How do you grip a surface where greasy side chains sit right beside charged ones? That is the problem posed by this site on a DUF6894 domain-containing protein from Devosia. Hydrophobic residues on its strands lie next to a helical face carrying glutamine, glutamate and aspartate, so a binder has to cover the oily parts without leaving polar groups buried and unpaired.

The target's sequence is: MRYYFDIFDGTGWARDDIGVECASDQQARYQAVLALTELARDLLPPDGSTKELNIRVRLHEELAFSVRLSFDTSAGPALVDPSVMR

The starting design, a 90-residue minibinder, is: MKRIKKTIKQEKKDGTEATYTIRAVMDDLDDSYSIRIHVMKDGKLPKFILMTVPKKDVTPKKLYDILSKYLKGSDFLIKETIKLLLFLKN

A model of the two together, with the target as the first chain:
């Protein structure tokens, strides 16, 4: 089936109008994960600024799934303590 | 699986300069290569290219025809990308 890989680089979307044949959703996800890790090597900010990368994988003009990477190096608020979760 | 990243600067006619980052990954299959390419201009809006190319078609002429679909109107990027793919093939 033909899958389309739209990429969000933290500031804007790049639409895939060509697509590629993948044998399954599993194969398309595998390719999206690899692509996302490769993009992260180039796009994650070394100054530690927050960034989100996203690949939306479309099939038949509809979203099949997304792969997201969130990068955050802040000191952070207090984490949710597992002992207080219900 | 073989991979390369290259940063390339192109000086335009108006004296401005564009910086391109091309990342290519080539996975050797039986009769073909699975190829992933990310092209960024000035660090923004990556173009993602995923294709399967028969090994016999990894030649300058055939790759130019294929890449023209993705990198329309950018002879410079097409040629630089071909150089990287031919390097990875070897």
């Amino acid at each position: 089936m033909r899958y389309y890989f739209d990429i969000f680089d933290g500031t804007g979307w790049a639409r895939d109008d060509i697509g590629v044949e993948c044998a399954s959703d599993q194969q398309a996800r595998y390719q999206a994960v690899l692509a996302l890790t490769e993009l992260a090597r180039d796009l994650l900010p070394p100054d530690g600024s927050t960034k989100e990368l996203n690949i939306r994988v479309r099939l038949h003009e509809e979203l099949a799934f997304s792969v997201r990477l969130s990068f955050d190096t802040s000191a952070g608020p207090a984490l949710v303590d597992p002992s207080v979760m219900r | 699986m073989k991979r390369i990243k290259k940063t390339i600067k192109q000086e335009k006619k108006d004296g401005t300069e564009a910086t391109y980052t091309i990342r290519a990954v080539m996975d050797d299959l039986d009769d073909s290569y699975s190829i992933r390419i990310h092209v960024m201009k000035d660090g923004k809006l990556p173009k993602f290219i995923l294709m399967t190319v028969p090994k016999k078609d990894v030649t300058p002429k055939k790759l130019y025809d294929i890449l023209s679909k993705y990198l329309k109107g950018s002879d410079f990027l097409i040629k630089e990308t071909i150089k990287l793919l031919l390097f990875l093939k070897n």

Every structure and outcome here is a computer prediction, untested by experiment.

The binder meets the target mainly with its strands. Its Lys5 and Arg23 form salt bridges to the target's Asp42, and its Arg36 pairs with the target's Glu38. On its fourth strand, Phe48 and Leu50 rest against the patch around the target's Phe5. Each mutant is compared with the parent, meaning the best design so far, and its swaps carry forward only if it beats that parent.

Is binding impaired by D27E together with Y70H? Not at all: it is predicted to be greatly enhanced, and this mutant becomes the parent. Asp27, on the binder's second strand, has no steady partner, whereas Glu27 lies against the target's Tyr30 and hydrogen-bonds to it, presumably thanks to the reach of an extra methylene. In the binder's first helix, His70 touches the target's Ile18, as the tyrosine did. The new hydrogen bond is a tempting explanation, but the swaps arrive together, so neither can claim the credit.

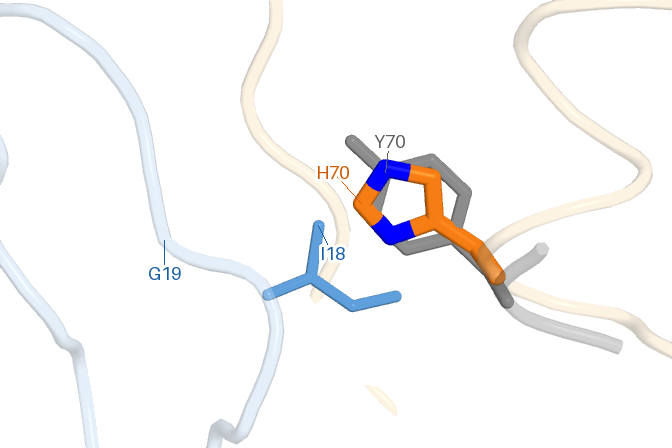
Y70H beside the target's Ile18 and Gly19, with the old side chain in gray, the new one in orange and target residues in blue. Throughout, dashed lines are the polar contacts of just the one model drawn; the discussion ignores those that don't recur across predictions.

If K44N and L50I go into the binder, is the complex more or less stable? Less stable, the prediction says. The binder's loop residue Lys44 only grazes the target's Asp9, and Asn44 makes no lasting contact. Ile50 keeps leucine's hold on the target's Phe5 and Val20 but loses Gln31, while the binder's His38 moves its hydrogen bond from the target's Glu38 to Asp42. Either swap could be responsible, and both are dropped.

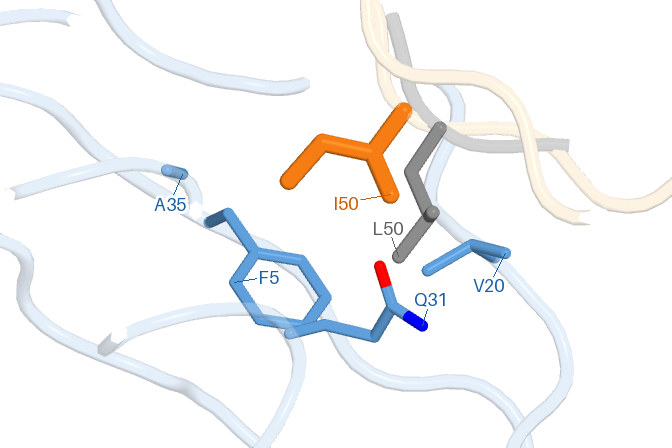
L50I among the target's Phe5, Val20, Gln31 and Ala35.

Should a mutant carrying R23H and E27W bind worse than the parent? Yes, it is expected to bind far worse. In the parent, these second-strand positions supply a salt bridge to the target's Asp42 and a hydrogen bond to its Tyr30. Histidine is shorter than arginine and mostly neutral, and tryptophan replaces a carboxylate with a bulky ring, so those links may well fail. That remains a guess, because the mutant cannot be placed reliably on the target.

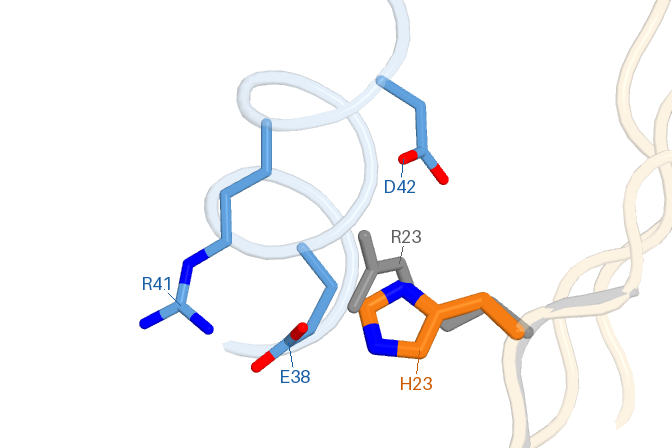
R23H with the target's Glu38, Arg41 and Asp42.

Is binding worse or better with L45N? Worse, as modelled. Leu45 sits in a binder loop, leaning on the target's Gly12 and making a backbone hydrogen bond to its Asp9. Asn45 only brushes Asp9. Asparagine has the same backbone atoms, so the leucine side chain probably helps hold the loop where that bond can form.

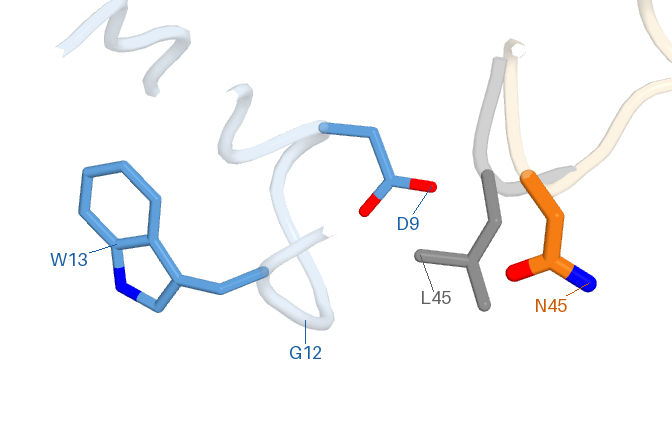
L45N beside the target's Asp9, Gly12 and Trp13.

After H70L, does the binder hold the target more or less avidly? Much less avidly, by prediction. Leucine looks like a natural partner for the target's Ile18, and it does keep that contact. The losses come elsewhere: the binder's Glu27 stops resting on the target's Tyr30, its Ser34 loses a hydrogen bond to the target's Gln31, and its Arg36 leaves the target's Ala35. This helix position may influence how the whole binder sits.

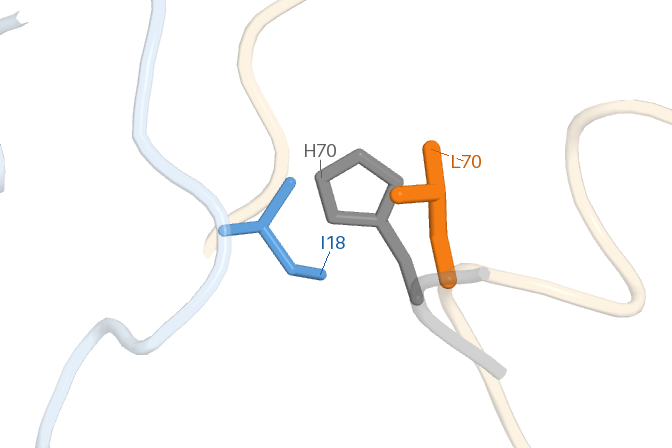
H70L next to the target's Ile18.

Does M40W impair binding? Yes, predicted binding is weaker. Met40, on the binder's third strand, lies against the target's Asp42 and Leu43, and tryptophan reaches Leu39 as well. However, the neighbouring binder residue His38 loses its packing and hydrogen bond with the target's Glu38. A rigid indole seems to crowd a spot that flexible methionine fits.

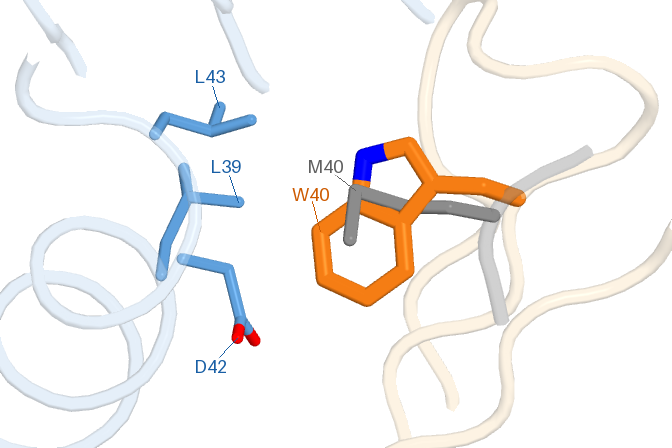
M40W with the target's Leu39, Asp42 and Leu43.

Would M1E make the complex more or less stable? Far less stable, according to the calculation. The binder's first residue makes only glancing contact with the target's Tyr30 and Leu34, so it looks free to vary. But Glu1 puts a negative charge near the target's Glu38, which also loses its hydrogen bond to the binder's His38. Repulsion is the likely cause, even from the fringe of the interface.

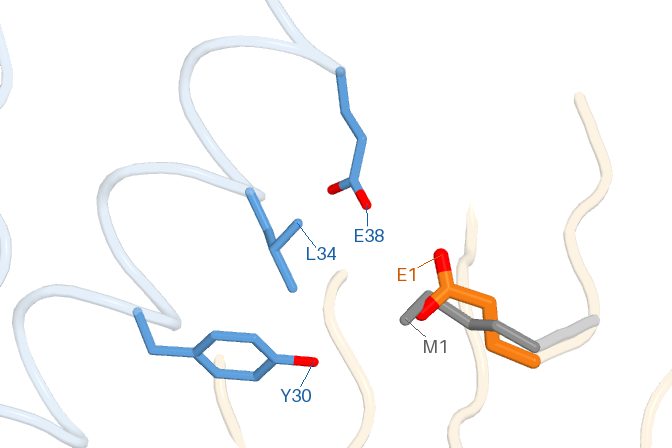
M1E near the target's Tyr30, Leu34 and Glu38.

Should we expect H70W to bind worse than the parent? Yes, it is predicted to be worse. Trp70 still meets the target's Ile18, and the binder's Lys69 joins it there. Yet the binder's Glu27 lets go of the target's Tyr30, and its His38 no longer hydrogen-bonds to the target's Glu38. As with leucine, a greasier residue keeps the local contact while others suffer, suggesting that compact, polar histidine seats the binder better.

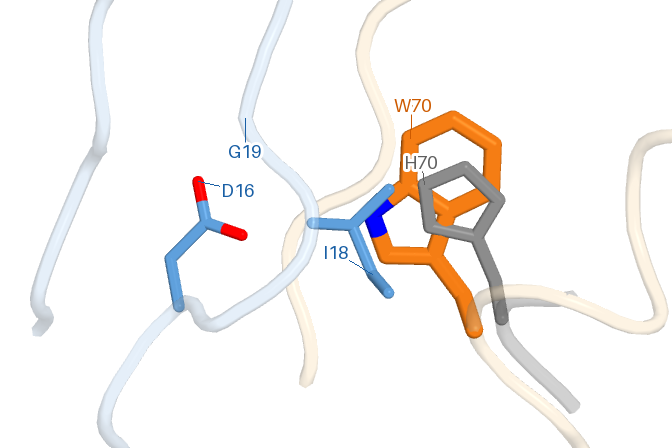
H70W beside the target's Asp16, Ile18 and Gly19.

Does L50Y make binding worse or better? Much worse, in the computed complex. Tyr50 reaches the target's Cys22 and hydrogen-bonds to its Gln27, but gives up leucine's contact with Phe5. The binder's Glu27 also parts from the target's Tyr30. The ring is probably too long for leucine's place in the hydrophobic patch, and a new hydrogen bond does not make up the difference.

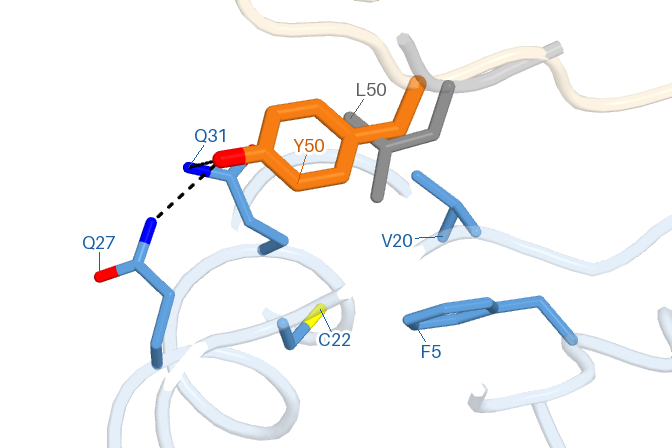
L50Y among the target's Phe5, Val20, Cys22, Gln27 and Gln31.

With F48W, is binding more or less avid? Far less avid, the modelling suggests. The binder's Phe48 nestles against the target's Phe5, Ile7 and Ala35, where strand meets helix. Tryptophan keeps these and adds Gln31, but the binder's Arg23 slips off the target's Glu38 and its Glu27 off the target's Tyr30. The larger ring may act as a wedge between the surfaces.

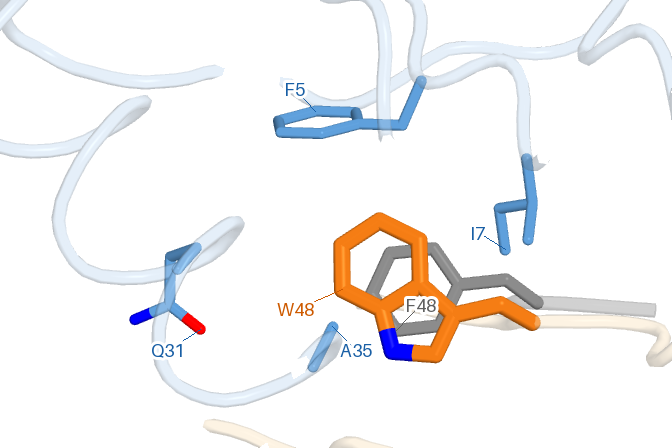
F48W with the target's Phe5, Ile7, Gln31 and Ala35.

Is binding impaired by L50I on its own? Yes, and the predicted loss is large. This time Ile50 touches the same target residues as leucine: Phe5, Val20 and Gln31. Elsewhere, the binder loses Glu27's packing against the target's Tyr30 and His38's hydrogen bond to the target's Glu38, and its Arg3 approaches the target's like-charged Arg41. Isoleucine branches closer to the backbone, which could tilt the fit. The contacts do not say why the penalty was milder alongside K44N.

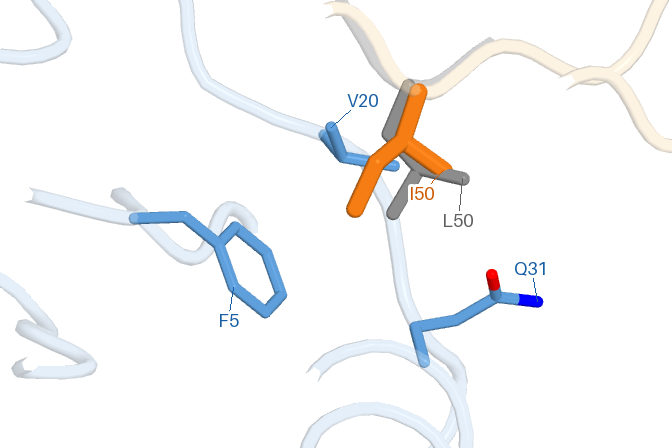
L50I beside the target's Phe5, Val20 and Gln31.

If the binder takes on K41E, is the complex more or less stable? It is computed to be more stable, and this mutant becomes the parent. Neither lysine nor glutamate at this third-strand position steadily touches the target. The binder's Leu45 gains the target's Ala14 but loses its backbone bond to Asp9, and the binder's Met40 leaves the target's Leu43. These shifts do not explain the gain, which may be an indirect effect on the nearby binder loop.

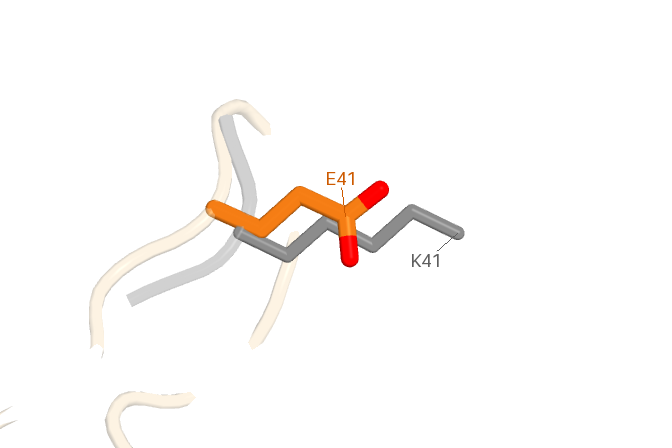
K41E, with no target residue close enough to be drawn.

Is a mutant with H38F and L50E likely to bind worse than this parent? Yes, far worse by prediction, and no trustworthy bound arrangement emerges. Phenylalanine cannot make the hydrogen bond that the binder's His38 offers the target's Glu38, and Glu50 would push a charge against the target's oily Phe5 and Val20. Either could plausibly do harm, and this mutant cannot separate them.

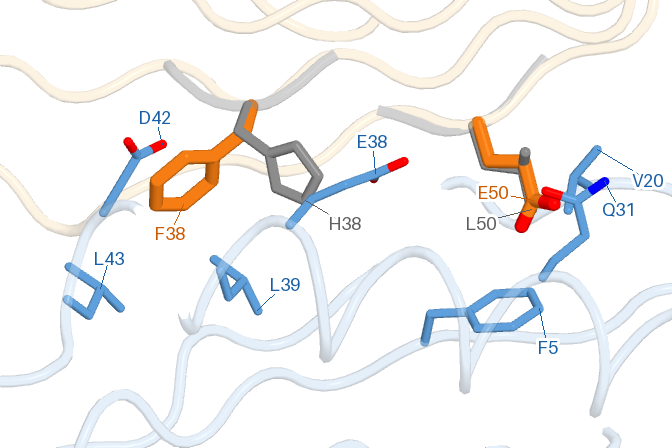
H38F and L50E laid onto the parent's pose, with target residues including Phe5, Val20, Gln31, Glu38 and Leu39.

Is binding worse or better with R36I plus L45Y? Much worse, as predicted. On the binder's third strand, Ile36 still lies along the target's Leu34, Ala35 and Glu38, but it cannot reproduce arginine's salt bridge to Glu38 or hydrogen bond to Gln31. In the binder's loop, Tyr45 loses leucine's contact with the target's Gly12 and Ala14. The binder's Arg3 picks up a salt bridge to the target's Glu38, apparently too little to offset the combined losses.

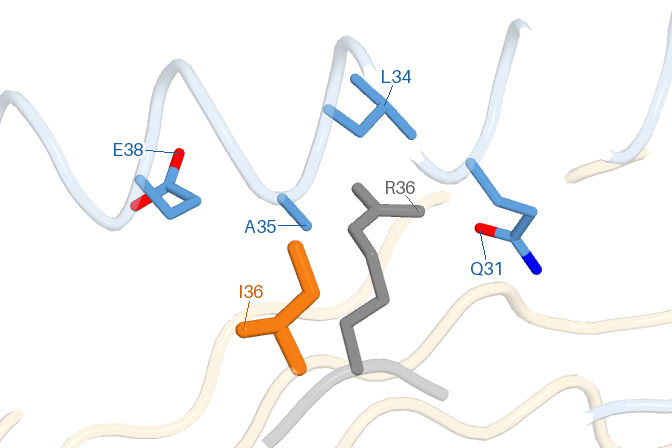
R36I with the target's Gln31, Leu34, Ala35 and Glu38.

After E27L and L45Y, does the binder bind more or less avidly? Far less avidly, the prediction indicates. Leu27 has no carboxylate to offer the target's Tyr30 and loses touch with it. Here Tyr45 does settle against the target's Gly12, with a backbone hydrogen bond to Asp9. Meanwhile the binder's Ser34 and Arg36 lose their polar links to the target's Gln31 and Glu38, respectively. Tyr45 has only appeared alongside another swap, so its share of the damage is unclear.

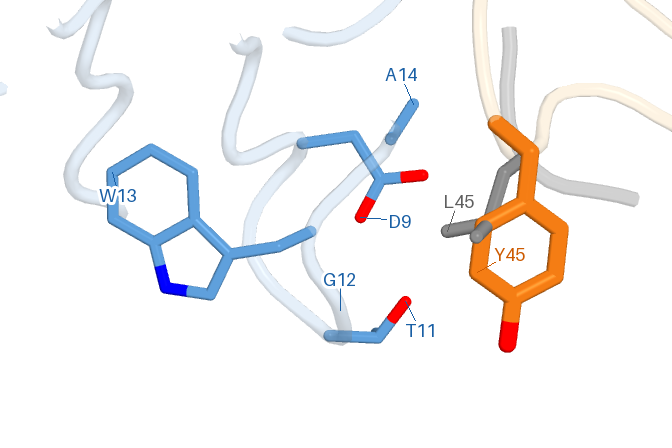
L45Y beside the target's Asp9, Thr11, Gly12, Trp13 and Ala14.

Does S34N impair binding? Yes, modelled binding is weaker. Ser34, on the binder's third strand, hydrogen-bonds to the target's Gln31, whereas Asn34 merely skims Gln27 and Gln31. The bond between the binder's His38 and the target's Glu38 goes too. Asparagine is well able to form hydrogen bonds, so the trouble is probably its length and geometry.

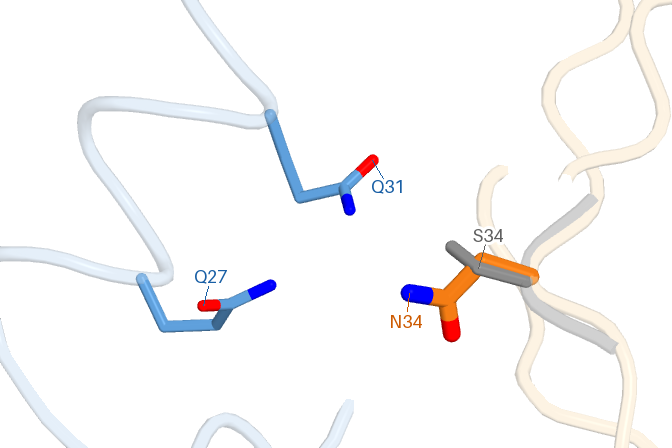
S34N near the target's Gln27 and Gln31.

Would T52Y leave the complex more or less stable? More stable, by prediction, and the swap is kept. Thr52, on the binder's fourth strand, has no regular contact with the target. Tyrosine stretches across the target's Val20, Gln27 and Gln31 and hydrogen-bonds to Gln31. The binder's His38 also switches its hydrogen bond from the target's Glu38 to the backbone of Ala35. A ring tipped with a hydroxyl seems well suited to this border between oily and polar surface.

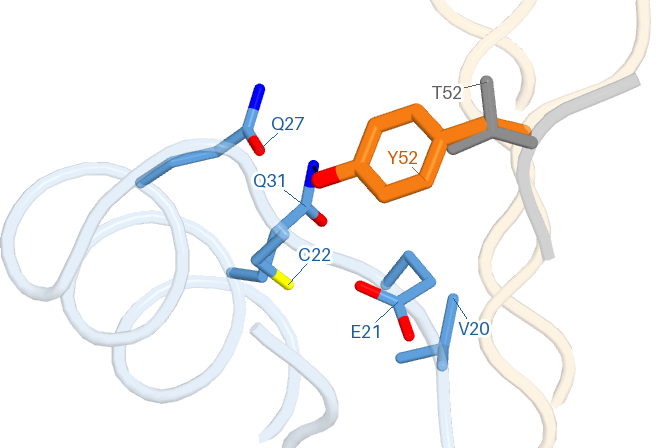
T52Y among the target's Val20, Glu21, Cys22, Gln27 and Gln31.

That mutant, carrying D27E, K41E, T52Y and Y70H, is the best of the series. It is predicted to bind far better than the starting design, with a confidently modelled interface. Its sequence is: MKRIKKTIKQEKKDGTEATYTIRAVMEDLDDSYSIRIHVMEDGKLPKFILMYVPKKDVTPKKLYDILSKHLKGSDFLIKETIKLLLFLKN

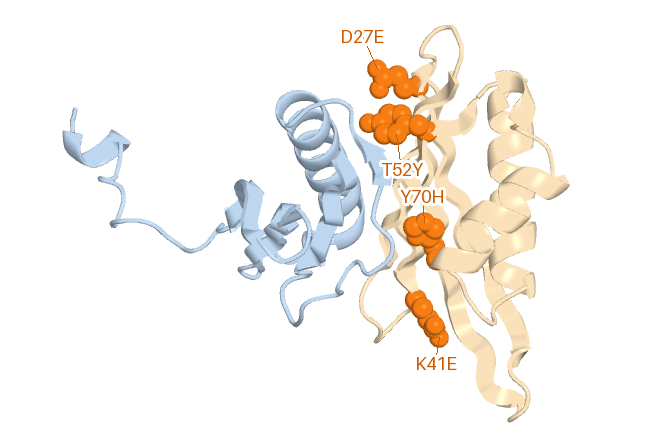
The whole final complex, with the target in pale blue, the binder in pale orange and the side chains that differ from the start as orange spheres.

So what does this target want from a binder? Over its hydrophobic patch of Phe5, Ile7 and Val20, the predictions favor closely fitted shapes: phenylalanine at binder position 48 and leucine at 50, with tyrosine at 52 extending the contact toward the target's glutamines. Against the target's loops, they favor leucine at binder position 45 and histidine at 70. Glutamate is preferred to lysine at binder position 41, for no clear structural reason.

Along the target's helical face, the favored design supplies polar partners of suitable length. The binder's Glu27 meets the target's Tyr30, its Ser34 and Arg36 share the target's Gln31, Arg36 also pairs with the target's Glu38, and its Lys5 and Arg23 answer the target's Asp42. The binder's His38 and flexible Met40 fill in alongside.

The predictions argue against placing a negative charge near the target's Glu38, stripping away those polar partners, branching next to the backbone at binder position 50, and adding bulk at 40, 48, 50 or 70. In this series, a large ring pays off where it reaches the target from a previously idle position, and it tends to cost contacts elsewhere when it replaces a side chain that already fits.